The starting design is a nanobody directed at the ubiquitin-like domain of Ubiquitin-like protein 4A from Xenopus tropicalis. It lies against the target's strands and neighbouring loops, with CDR2 making most of the contact.

Target sequence: MQLTVKALKGKEANIQVSEGDTVLAVKRLVEEKLKVPVSQQRLLFRGKALADEHCLAHYSIGPGSRLNLMVKEQVA

Starting nanobody: EVQLVESGGGLVQPGRSLTLSCAASGSSLIDALMGWYRQAPGKQRELVAAVFETLTEYADSVKGRFTISRDNAKNSIYLQMNSLRPEDTALYYCARMSDEDDEGLYWGQGTQVTVSS

Residues are numbered sequentially along each chain, without an antibody numbering scheme. The binder's L33, L47, F52 and L55 cover a patch built around the target's L8, L44 and M70. At its rim, the binder's E53 and D60 form salt bridges with the target's R42 and K9, respectively. All structures and outcomes are computed rather than measured, with each effect judged by comparing how the predicted interfaces score. Each mutant is built on, and compared with, the best design so far, called the template.

The first mutant, D102Y, scores about level with the template. In CDR3, the aspartate only grazes the target's R66, whereas tyrosine lies against K6, L8 and N68. These added contacts bring no evident advantage, and the swap is not kept.

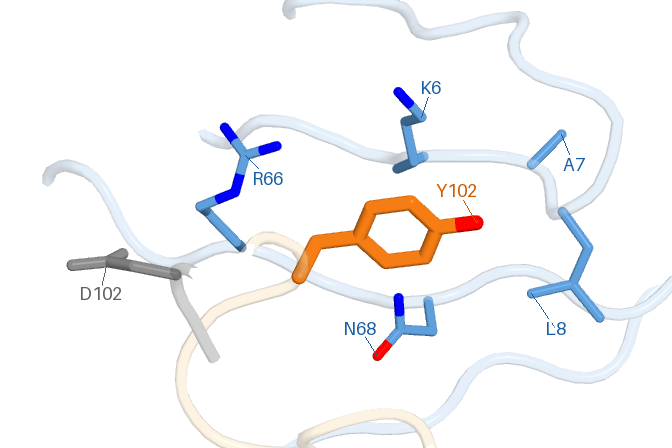
D102Y near target K6, L8, R66 and N68, with the old binder laid onto the new pose, the old side chain gray, the new one orange and target residues blue. Dashes in these pictures mark polar contacts in a single prediction; a bond that most other predictions lack is treated as absent in the text.

F52Q+L55D+D101K is predicted to weaken binding. The template's F52 and L55 together cover the target's R42, L44, A49, M70 and K72, while its D101 is peripheral. The mutant cannot be placed reliably, so loss of hydrophobic cover is only a plausible cause.

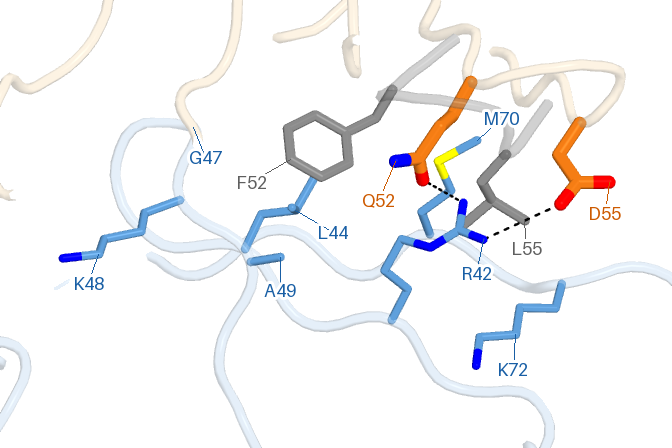
F52Q and L55D with target R42, L44, A49, M70 and K72.

M97Y is predicted to strengthen binding. This CDR3 methionine hardly reaches the target's L8 and N68, but the broad tyrosine ring rests on both. The binder's D102 also gains contact with the target's F45 and R66, including a hydrogen bond to the R66 backbone, which suggests a better seated loop. This mutant becomes the template.

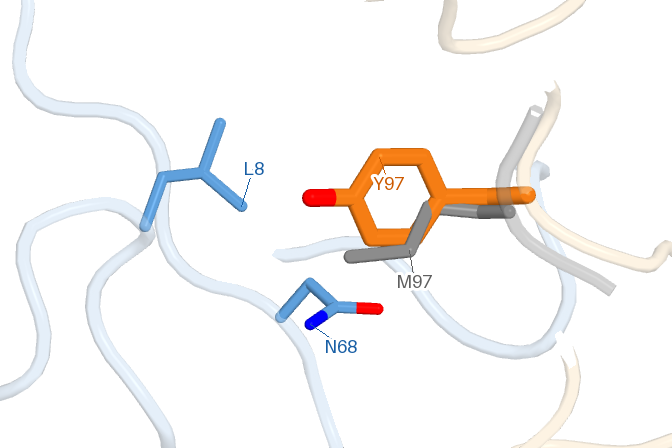
M97Y beside target L8 and N68.

A50W is inferior by the score. Alanine in CDR2 just brushes the target's L8 and M70. Tryptophan presses against L8, but the binder's L33 loses both L8 and M70, and its E57 loses the target's K9. The bulky ring probably crowds out its neighbours.

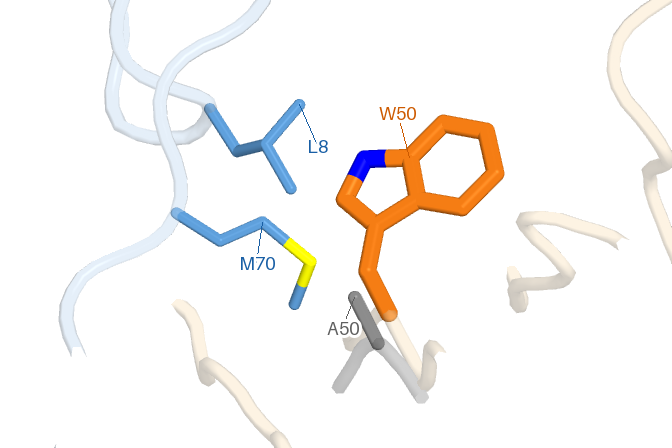
A50W beside target L8 and M70.

With L55T+Y97E+D101G, predicted binding weakens greatly. No trustworthy pose emerges, but the swaps shorten the side chain facing the target's M70 and replace the ring on its L8 with a charge. Either could be costly, as could a more flexible CDR3.

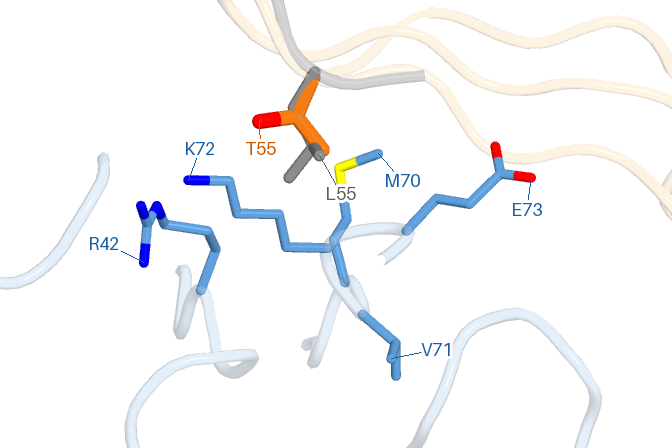
L55T, laid onto the earlier design's pose, with target R42, M70 and K72.

L55N+Y58W+D102V leaves predicted binding essentially unchanged. Asparagine hydrogen-bonds to the target's R42 and still meets M70 and K72, while tryptophan keeps the backbone bond to K9 and adds contact with E73. Valine trades the target's F45 and R66 for R46. Gains and losses may cancel, and the template stands.

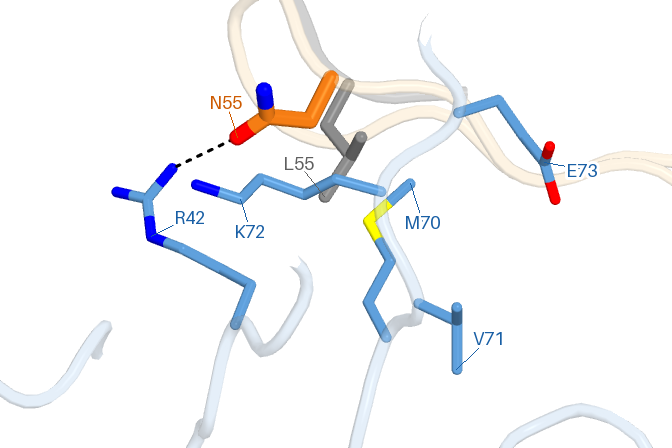
L55N among target R42, M70, K72 and E73.

L55E+E103D is superior by the score. Where leucine simply lay against the target's R42, M70 and K72, glutamate forms salt bridges with both basic residues and still touches M70. In CDR3, binder residue 103 contacts the target's R66 before and after. The salt bridges are the likelier source of the gain, although neither swap is tested alone. Both pass into the template.

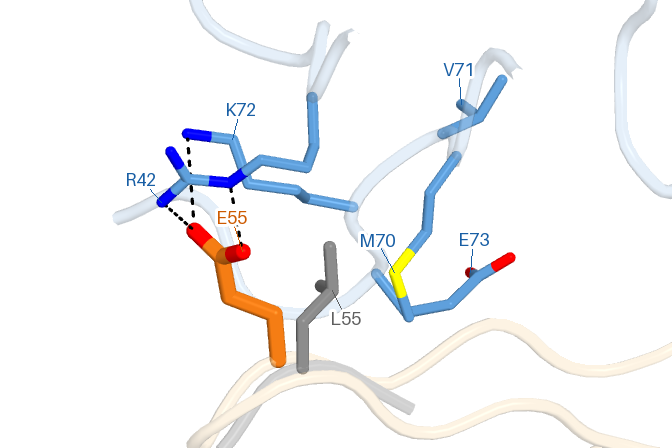
L55E among target R42, M70 and K72.

V51I makes no appreciable difference to the score. Both side chains at this CDR2 position only skim the target's M70, so the extra carbon seems to have little to do. Valine stays.

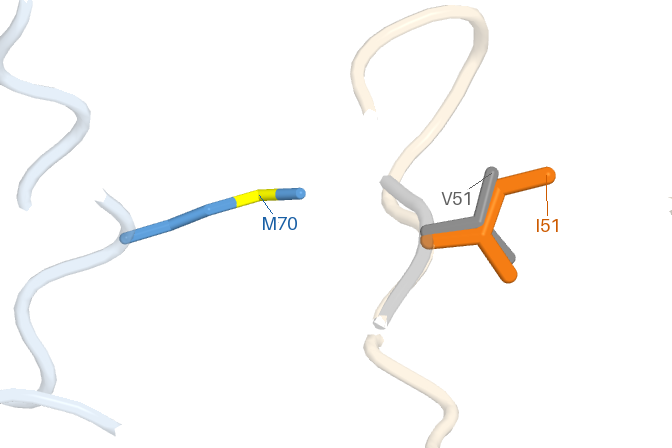
V51I near target M70.

A50P+F52R+A59Y is far inferior by the score. The two alanines make little contact in the template, while F52 rests on the target's R42, L44 and A49. Arginine might be repelled by R42, and proline might distort CDR2, but there is no dependable pose to check either idea.

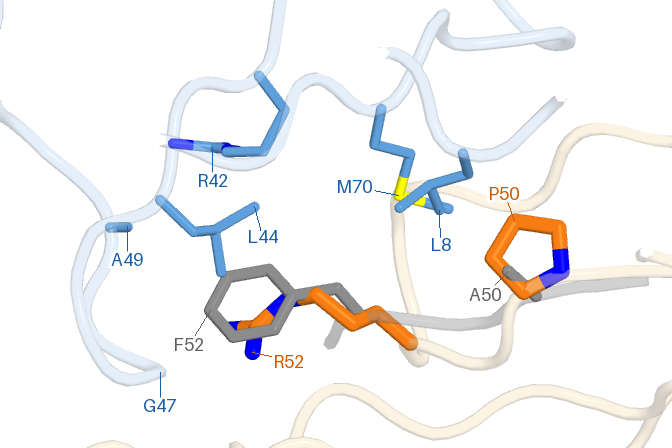
F52R and A50P, laid onto the earlier design's pose, with target L8, R42, L44 and M70.

V51Y+D99W is predicted to weaken binding. Binder residue 51 remains marginal, while tryptophan in CDR3 spreads over the target's R46, G47 and N68, where aspartate had little contact. However, the binder's D102 loses its hydrogen bond to the backbone of target R66, and D103 loses contact with that arginine. The new surface may come at the expense of the loop's existing hold.

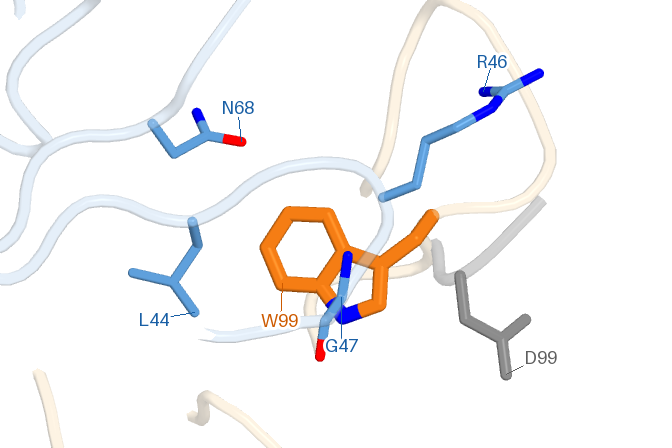
D99W with target R46, G47 and N68.

For L33W+E57T+Y58R, the prediction is much weaker binding. In the template, L33 of CDR1 sits on the target's L8, E57 lies along the target's K9, M70 and V71, and the Y58 backbone bonds to K9. The mutant's placement is uncertain. Crowding, lost reach and a positive charge near K9 are all possible causes.

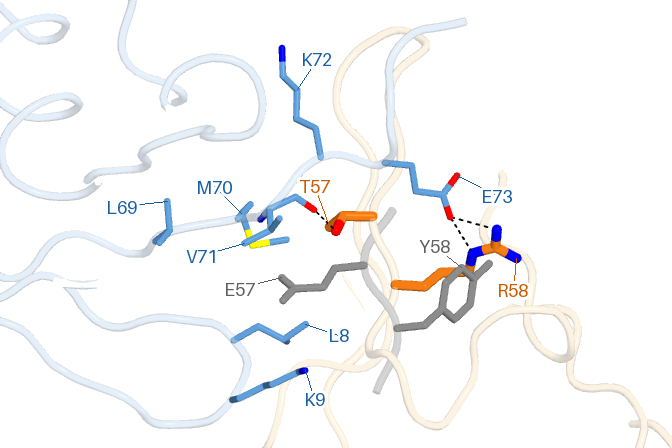
E57T and Y58R with target K9, M70, V71 and E73.

D31L+A50Y+Y58L is predicted to weaken binding sharply. The template's D31 and A50 make only faint contact, and Y58 bonds through its backbone, which leucine could also offer. Without a reliable pose the cause is open, though A50W suggests that a large ring at position 50 fits poorly.

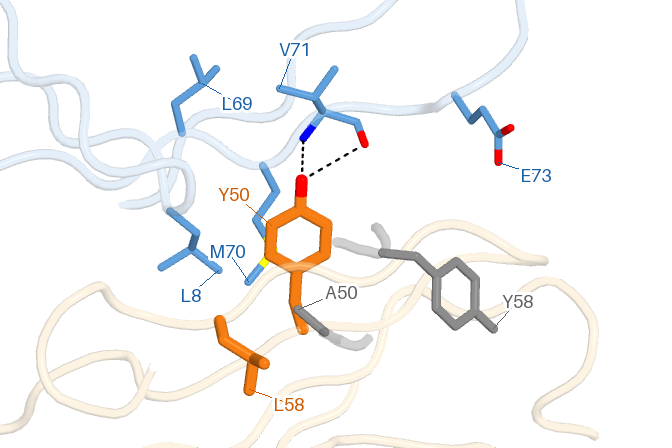
A50Y and Y58L with target L8, M70 and E73.

F52V+T56Q scores on a par with the template. Valine gives up the target's R42 and A49 but retains L44 and meets M70, and glutamine preserves the backbone-to-backbone bond with the target's E73. A smaller hydrophobic residue thus appears adequate at binder position 52. Neither swap is adopted.

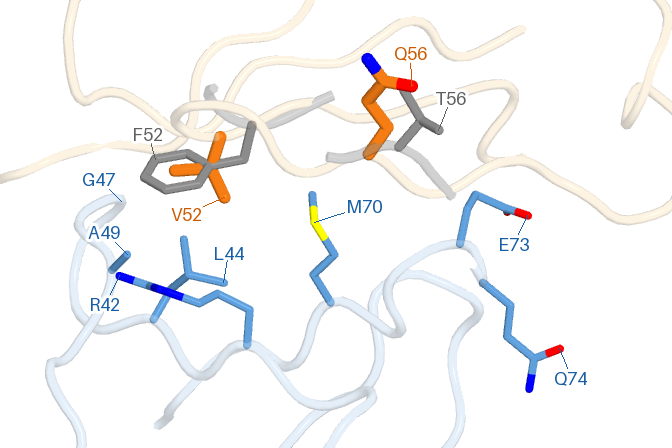
F52V and T56Q with target R42, L44, M70 and E73.

D102E is neutral by the score. The longer acid keeps contact with the target's F45 and R66, preserves the bond to the R66 backbone and also reaches R46. That extra reach is evidently not enough here, and the template is unchanged.

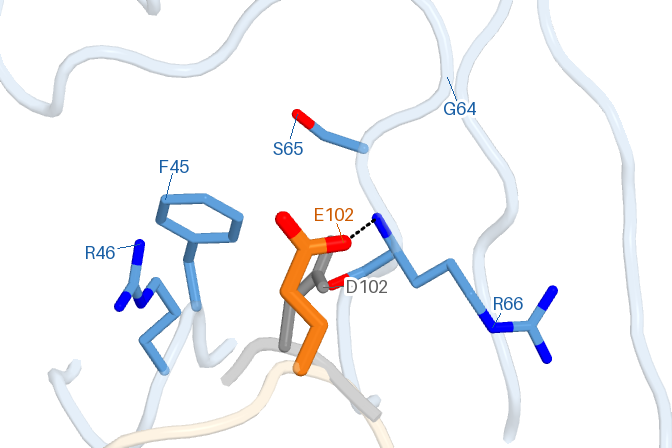
D102E beside target F45, R46 and R66.

A50G+S98E comes out inferior by the score. Glycine, like alanine, scarcely meets the target's L8 and M70, and the new CDR3 glutamate finds no stable partner. The binder's D102 loses its hold on the target's R66, so a shift in CDR3 may be responsible, though either swap could cause it.

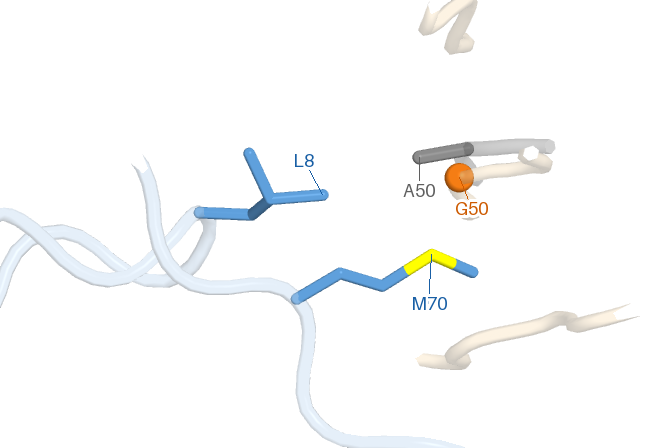
A50G beside target L8 and M70.

Y97M+D102E+L105F is predicted to strengthen binding. Tyrosine lay on the target's L8 and N68, whereas the restored methionine now settles on L44, G47 and N68. The binder's E102 forms a salt bridge with the target's R46, and F105 lightly brushes the target's L8, where leucine had no steady contact. Since D102E alone was neutral and tyrosine earlier outscored methionine, the benefit probably depends on context or on L105F, which is not tested alone. All three swaps are carried forward.

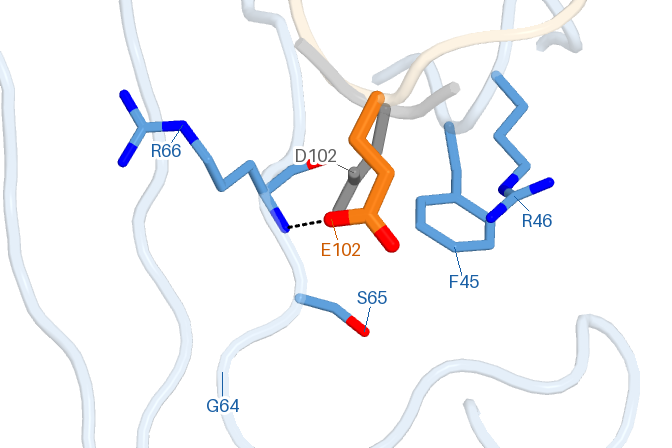
D102E with target F45, R46 and R66.

L33M+D99W+E102L is far inferior by the score. Leucine cannot reproduce the salt bridge from E102 to the target's R46, and D99W has already appeared in an inferior mutant. L33M also alters a contact with the target's L8 and M70. The pose is too uncertain to separate these effects.

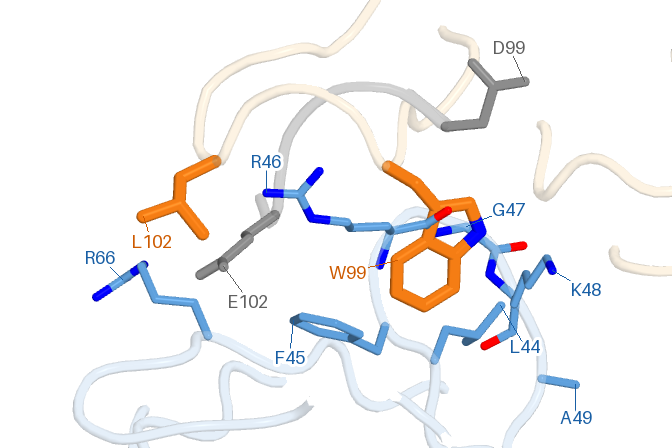
E102L and D99W, laid onto the earlier design's pose, with target F45, R46, G47 and R66.

The best design overall is the template produced by Y97M+D102E+L105F. It differs from the start by L55E+D102E+E103D+L105F, is far superior to it by the score, and has a confidently predicted interface.

Final nanobody: EVQLVESGGGLVQPGRSLTLSCAASGSSLIDALMGWYRQAPGKQRELVAAVFETETEYADSVKGRFTISRDNAKNSIYLQMNSLRPEDTALYYCARMSDEDEDGFYWGQGTQVTVSS

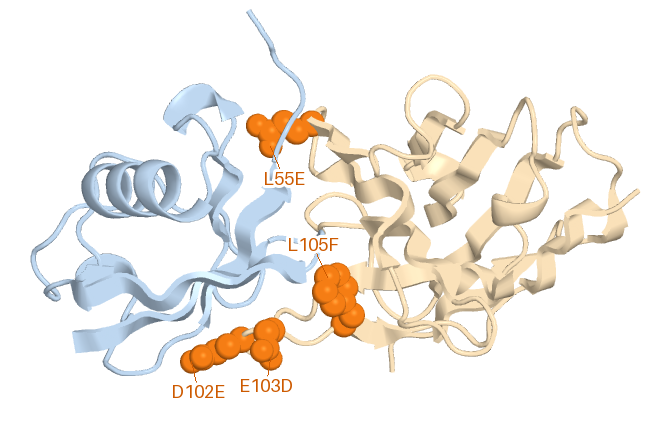
The whole final complex, with the target pale blue, the binder pale orange and side chains that differ from the start as orange spheres.

Against this target, the predictions favor a hydrophobic centre bordered by acids. The binder's L33, L47, F52 and M97 cover the target's L8, L44 and M70. Position 52 appears to accept phenylalanine or valine, and position 97 suits tyrosine or methionine depending on its neighbours. Around them, binder acids pair with target bases: E55 with R42 and K72, D60 with K9, E102 with R46, and D103 with R66. Binder residues 56 to 58 add hydrogen bonds to the target's E73, V71 and K9, and positions 56 and 58, which use their backbones, tolerate some substitution.

The predictions also favor keeping alanine at binder position 50 and preserving the hold of CDR3 near the target's R46 and R66. They disfavor bulk at position 50 and, on the less certain evidence of combined swaps, polar or charged residues at 52 and tryptophan at 99. A larger side chain is best avoided when its new contacts displace those its neighbours already make.